# Designing a minibinder against gamma-tubulin complex component 3

The target is gamma-tubulin complex component 3 from Heterotremata, possibly a single domain of it.

Target sequence: MRQYLMLFNALWKDKRMEMILSDIWKEQAATSKLCRELPELGVVLHGVQLLTQEMVHLVHQMEYYMTFEVLECAWHDLMNLLKTAQSLDDVIAAHNHFLKRIVAGALLDAESKEVRTHLRTFYNLIQNLRALQERLSHTVSAEVNARKNALLEIKVRIIFFFLLLHY

Starting binder sequence: PSPELRRIERQIRRVGTPGSTAEDRAQLQNAATQFAEDNPDESEDLLELLRAELERIEGDPAKRKGAEQLRDLIIDVEEIREENAN

Predicted complex (target, then binder):
């Protein structure tokens, strides 16, 4: 039971990473439209987009590994062992082997602590990237609004001078 | 409770507000996971603070992003505590 909870939490965390990166990507697309007017900020946005792409690739590789290299392989071995099982003890042994294989392959055992720490750091970096993207998007929006307000003020003043000249 | 845990408690409450930002949530994630790793003795207290705030806010749609952060963080802190116990 504990091993199934550990596996579920690992798969859930991978899904959470994918969801967060998807939200980042959507915000980048919206901000990119505004950056057409701000090429210096567009260069910064491009760098963040490249970093996001790298993280998405890594998360997708992690998902592929878990699905096909860990779960499907362990399931296939379990089914083969069950085909030759002749007692309840054989079934219990096959199931225990399956659990051990999943725990080891999913890096959930004690020997994989350092790898899990690096994965936790990666998850934290994804959240830091979300905060960075939110700040960048706010900065771009504020600059665009400031430019629009300044141009409007100039337009109003030009119209007022023109009216004065004709009056 | 240590001054560091009191600081993290304030960060937890800030994340529990409807006005919390992605920066607020990222700062809590970084601080809480580091605290749990560095302070095994106080990690249960941290976990209780996280669970209490989650229970207080999880029914409120305006605080949904904070609740999601706290759920994810509780899983991470539980994992860290189990690793430190072994």
């Amino acid at each position: 039971m504990r091993q199934y909870l550990m596996l579920f939490n690992a798969l859930w965390k991978d899904k959470r990473m994918e969801m967060i990166l998807s939200d980042i990507w959507k915000e980048q697309a919206a901000t990119s439209k505004l950056c057409r007017e701000l090429p210096e900020l567009g260069v910064v946005l491009h760098g963040v987009q490249l970093l996001t792409q790298e993280m998405v690739h890594l998360v997708h590789q992690m998902e592929y590994y878990m699905t096909f290299e860990v779960l499907e392989c362990a399931w296939h071995d379990l089914m083969n062992l069950l085909k030759t099982a002749q007692s309840l003890d054989d079934v219990i042994a096959a199931h225990n082997h399956f659990l051990k294989r999943i725990v080891a392959g999913a890096l959930l055992d004690a020997e994989s602590k350092e790898v899990r720490t690096h994965l936790r750091t990666f998850y934290n970096l994804i959240q830091n990237l979300r905060a960075l993207q939110e700040r960048l998007s706010h900065t771009v929006s504020a600059e665009v609004n400031a430019r629009k307000n300044a141009l409007l003020e100039i337009k109003v003043r030009i119209i007022f001078f023109f009216l004065l000249l004709h009056y | 409770p240590s001054p560091e845990l009191r600081r993290i408690e304030r960060q937890i409450r800030r994340v529990g507000t409807p006005g919390s930002t992605a920066e607020d949530r990222a700062q809590l994630q970084n601080a809480a996971t580091q605290f749990a790793e560095d302070n095994p003795d106080e990690s249960e207290d941290l976990l209780e603070l996280l669970r209490a705030e989650l229970e207080r806010i999880e029914g409120d749609p305006a605080k949904r992003k904070g609740a999601e952060q706290l759920r994810d963080l509780i899983i991470d802190v539980e994992e860290i505590r189990e690793e430190n116990a072994n």

Nothing here is measured experimentally: all structures and effects on binding are computational predictions.

## 1. D76K and E82D

What happens when binder helix 4 takes D76K and E82D together? The variant underperforms the starting design badly in silico.

Originally, D76 forms a salt bridge with target K13 and rests against target R120, while E82 pairs with target R2. The variant has no reliable modelled pose. Placing lysine among positive side chains probably causes repulsion, but the shorter acid at 82 may also contribute.

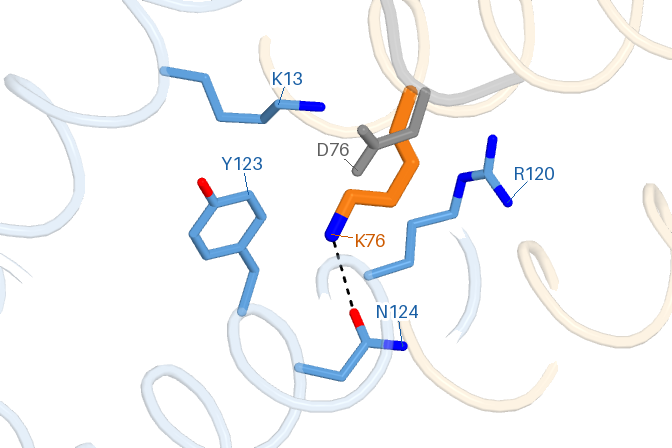
Binder mutation D76K near target K13, R120, Y123 and N124, with the old side chain gray, the new one orange and target residues blue. Throughout, dashed lines are the polar contacts of just the one model drawn; the text counts only contacts that most of the models share.

## 2. E37A and Q69R

How does the binder respond to E37A in helix 2 with Q69R in helix 4? The calculation strongly disfavors the pair.

In the starting design, E37 makes a salt bridge to target R120 and Q69 hydrogen-bonds to target Q127. The variant cannot be placed with confidence. Removing an acid and adding a base both plausibly suit this arginine-rich surface poorly, though their effects cannot be separated.

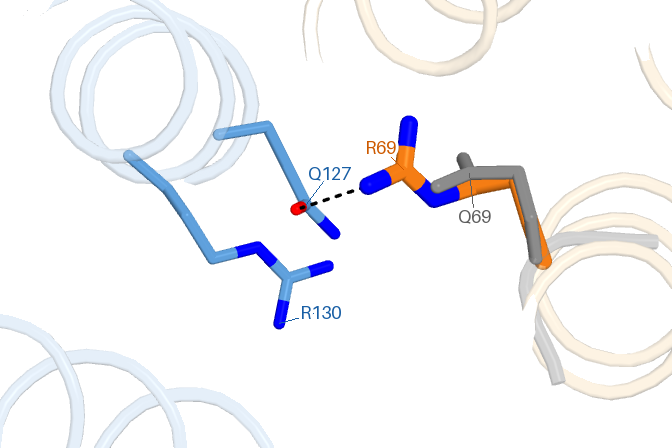
Binder mutation Q69R beside target Q127 and R130.

## 3. D76Q and E79V

What if D76Q and E79V make two helix 4 acids neutral? This is predicted to diminish binding sharply.

Neither replacement can reproduce the salt bridges from D76 to target K13 and from E79 to target R120. Lost charge pairing is a reasonable suspect, but the pose is too uncertain to reveal new contacts or apportion blame.

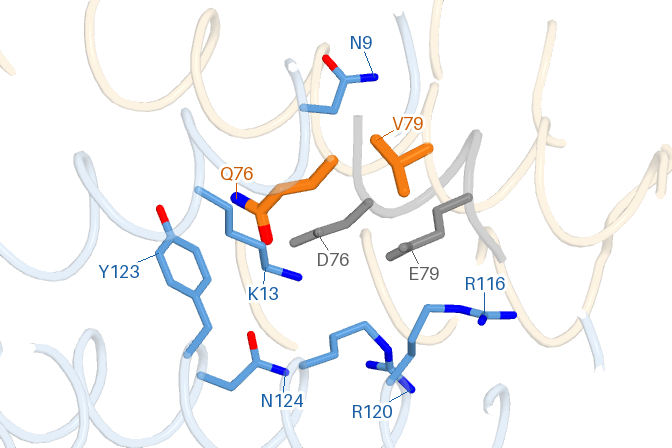
Binder mutations D76Q and E79V among target N9, K13, R116, R120, Y123 and N124.

## 4. D76N

What does D76N do alone? It comes out far behind in the prediction, so the starting design remains the running best.

Asparagine has nearly the shape of aspartate without its charge. The salt bridge to target K13 becomes a hydrogen bond, and packing against target R120 disappears. Binder E79 picks up a bridge to K13, while binder T33 loses its bond to target N124. With lysine and glutamine also appearing in disfavored variants, position 76 seems to need its negative charge.

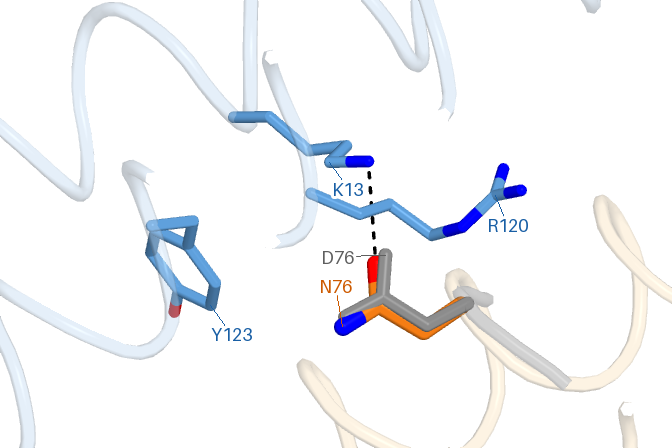
Binder mutation D76N with target K13, R120 and Y123.

## 5. E23I and Q29R

Which way do E23I and Q29R, both in helix 2, move the design? Together they are expected to reduce affinity.

E23 has a salt bridge to target R135, whereas isoleucine only grazes that area. Like Q29, R29 lies against target Y123, N124 and Q127 and hydrogen-bonds to N124, but it lacks the bond to Q127. Either lost polar interaction could account for the result.

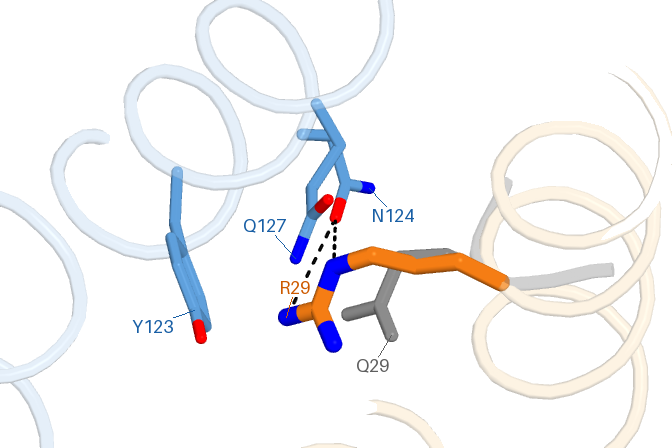
Binder mutation Q29R against target Y123, N124 and Q127.

## 6. T33Q

What comes of lengthening a polar side chain in helix 2 with T33Q? The variant underperforms in silico.

Both threonine and glutamine hydrogen-bond to target N124, and binder E79 even gains a salt bridge to target K13. These contacts do not explain the decline, although ordering a longer, more flexible side chain may carry a cost.

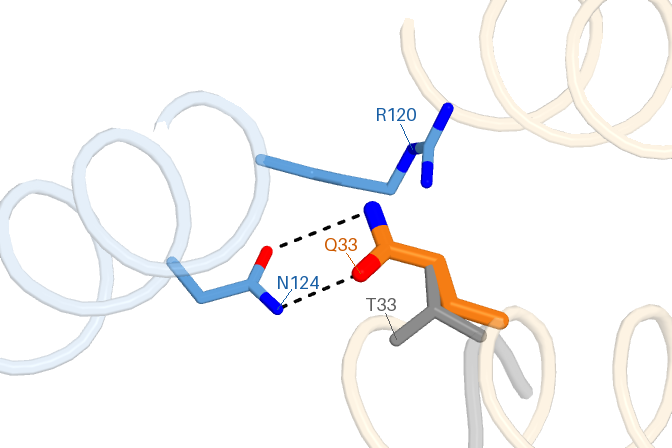
Binder mutation T33Q near target R120 and N124.

## 7. E68Q and E83D

How do E68Q and E83D fare together in helix 4? The calculation favors this variant, which becomes the running best, and both mutations carry forward.

Position 68 exchanges its salt bridge with target R16 for packing against the same residue. The shorter D83 preserves what E83 does, touching target K113 and bridging to target R116 and R120. The contacts offer no clear reason for the gain, and neither mutation can take the credit alone.

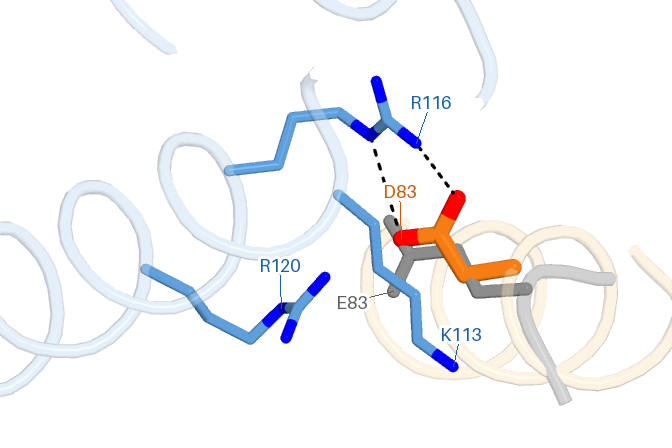
Binder mutation E83D with target K113, R116 and R120.

## 8. A26E and I80R

What follows from adding opposite charges, A26E in helix 2 and I80R in helix 4? The pair falls far behind the running best in the prediction.

A26 only brushes the target, whereas E26 packs against target A131 and forms a salt bridge with target R135. Binder R25 and K65 also gain bridges to target E134. R80 still leans on target R120, as isoleucine does, but now brings like charges together. That repulsion may outweigh the new bridges, though neither mutation is tested separately.

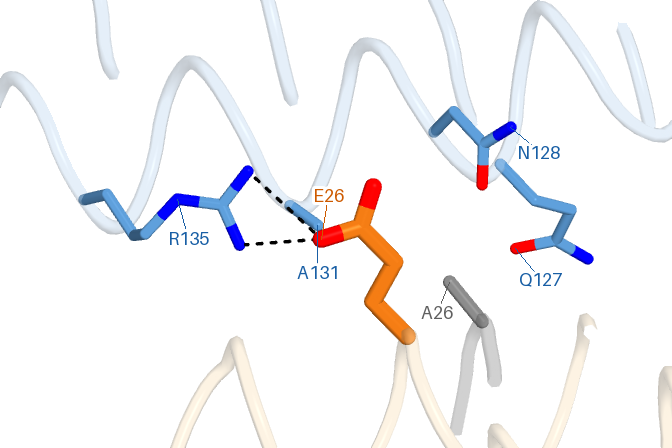
Binder mutation A26E near target Q127, N128, A131 and R135.

## 9. T33Q with Q68 and D83

What does T33Q do now that the binder carries Q68 and D83? It is again predicted to diminish binding.

Here T33 both hydrogen-bonds to target N124 and packs against target R120. Glutamine keeps only the bond, while binder I75 gains contact with target K13. Since T33Q is disfavored in both backgrounds, the lost packing is unlikely to be the whole explanation.

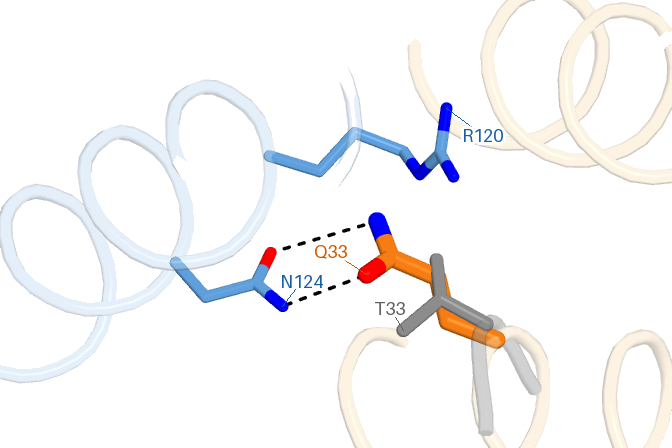
Binder mutation T33Q beside target R120 and N124.

## 10. Q68L

What is the effect of a hydrophobic side chain in helix 4, through Q68L? It is expected to enhance affinity, and this variant becomes the running best, retaining D83.

Glutamine packs against target R16, while leucine reaches target W12 as well. The tryptophan ring and the aliphatic stem of arginine offer nonpolar surface, which probably suits leucine better than a polar amide. Helix 2 contacts also shift: binder A26 now meets target Q127, and binder Q29 trades packing on Q127 for target Y123.

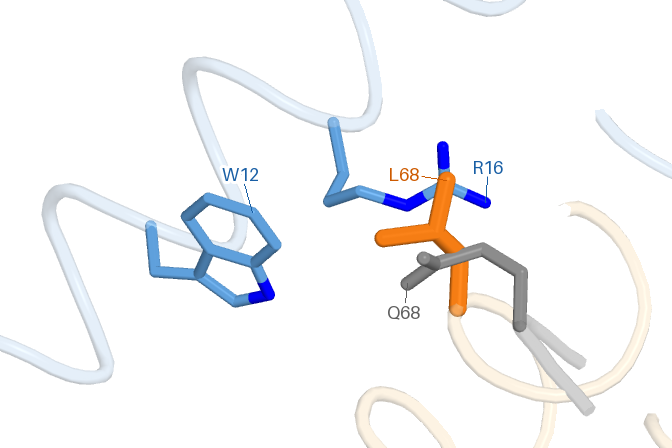
Binder mutation Q68L with target W12 and R16.

## 11. D83A

Suppose D83A trims this helix 4 side chain to a methyl group: what then? The variant is heavily disfavored by the calculation.

Alanine still touches target K113, but the backbone hydrogen bond to that residue goes, as do the salt bridges to target R116 and R120. Glutamate and aspartate both make those bridges, which suggests that the carboxylate is what matters.

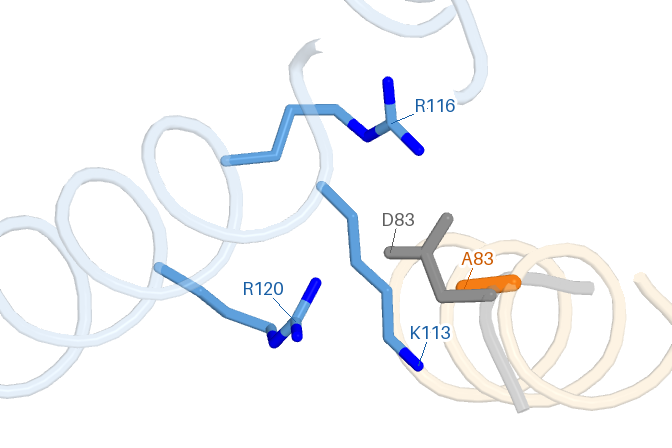
Binder mutation D83A near target K113, R116 and R120.

## 12. D83R

And what about reversing that charge with D83R? Predicted binding drops steeply.

Arginine keeps the packing against target K113 and finds a hydrogen bond to target T117. However, it gives up the salt bridges and puts positive charge close to target K113 and R120. Repulsion may add to the penalty, though the alanine variant suggests that losing the acid is costly enough.

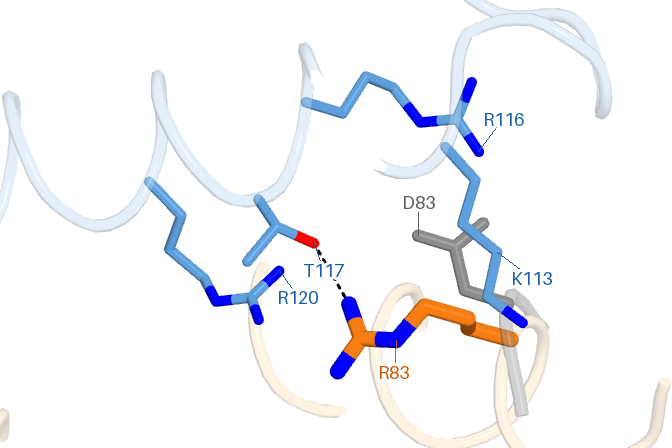
Binder mutation D83R among target K113, R116, T117 and R120.

## 13. T33I

How does T33I, which keeps threonine's branching but removes its hydroxyl, compare with the running best? It comes out behind in the prediction.

Isoleucine cannot make the side-chain hydrogen bond to target N124 and scarcely reaches that residue. Glutamine keeps the bond and is disfavored too, so the position may prefer a side chain that is both compact and polar.

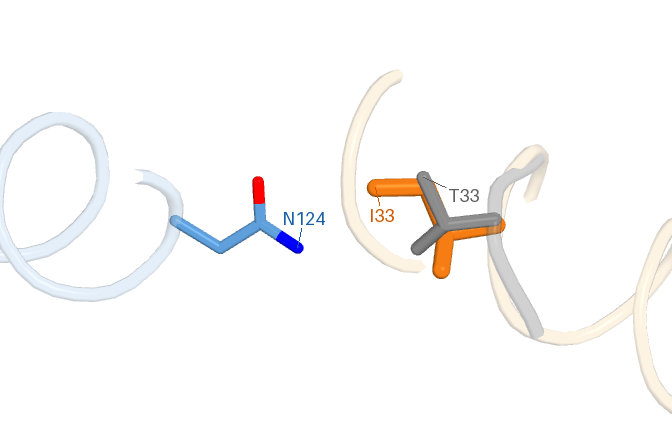
Binder mutation T33I beside target N124.

## 14. E23W

What does a large aromatic ring do in helix 2, with E23W? The mutation is expected to reduce affinity.

Tryptophan lies against target A131 and R135, but the salt bridge to R135 and the backbone hydrogen bond to target E134 are lost. The added packing apparently does not replace those polar contacts, consistent with the earlier variant containing E23I.

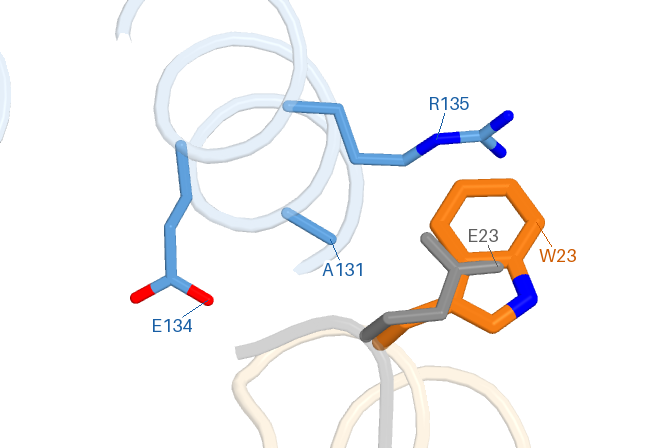
Binder mutation E23W with target A131, E134 and R135.

## 15. E79L

Where does a leucine at another helix 4 position, E79L, leave the design? It underperforms the running best by a wide margin in silico.

L79 preserves the packing against target R116 but cannot form glutamate's salt bridge to target R120. Charge pairing appears important here, as the variant containing E79V also hints. Unlike L68, this leucine finds no new partner.

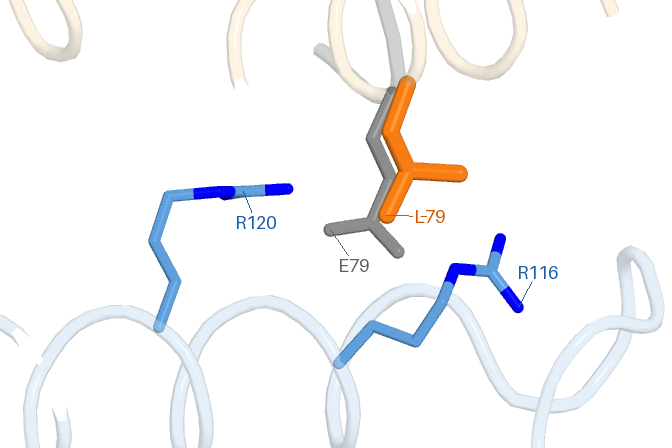
Binder mutation E79L near target R116 and R120.

## 16. Q29I

What results when Q29I replaces an amide in helix 2 with a branched hydrocarbon? A large loss of binding is predicted.

Glutamine packs against target Y123 and N124 and hydrogen-bonds to N124. Isoleucine touches N124 and target Q127, but loses the bond and the tyrosine contact. Binder L68 also parts from target W12. A polar group probably matters here: the variant containing Q29R keeps the N124 bond and suffers less, albeit in a different background.

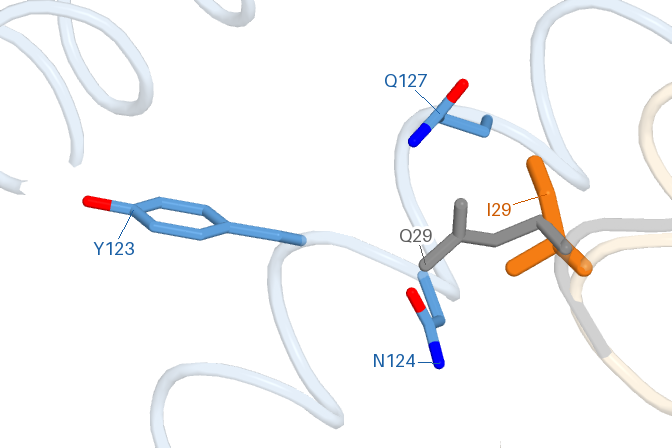
Binder mutation Q29I against target Y123, N124 and Q127.

## What the predictions favor

The best design overall is variant 10, which differs from the start by E68L and E83D. It far outperforms the starting design in silico, with a confidently modelled interface.

Final binder sequence: PSPELRRIERQIRRVGTPGSTAEDRAQLQNAATQFAEDNPDESEDLLELLRAELERIEGDPAKRKGALQLRDLIIDVEEIREDNAN

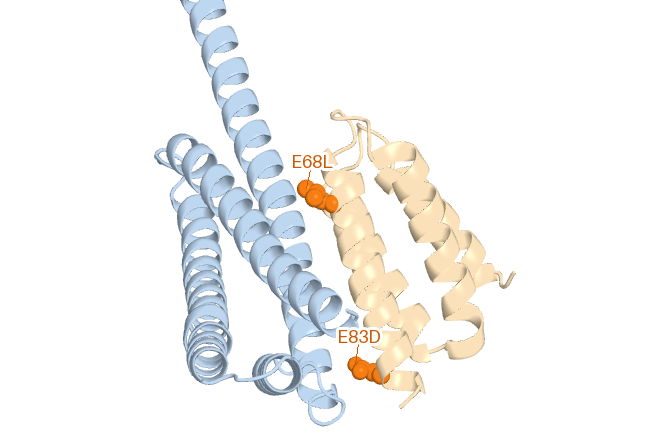
The whole final complex, with the target pale blue, the binder pale orange and side chains that differ from the start as orange spheres.

On binder helix 4, the predictions favor acids facing the target's basic residues: D76 for K13, E79 for R120, and D83 for R116 and R120. They also favor leucine at binder position 68, against target W12 and R16. Binder D72 and I75 contact this region too, but neither is varied.

On binder helix 2, they favor polar partners: Q29 and the compact T33 for target N124, and E23 for target R135.

The changes to avoid, by these calculations, are neutralizing binder position 76, 79 or 83, placing positive charge near target R120, making positions 23, 29 or 33 hydrophobic, and lengthening T33 to glutamine.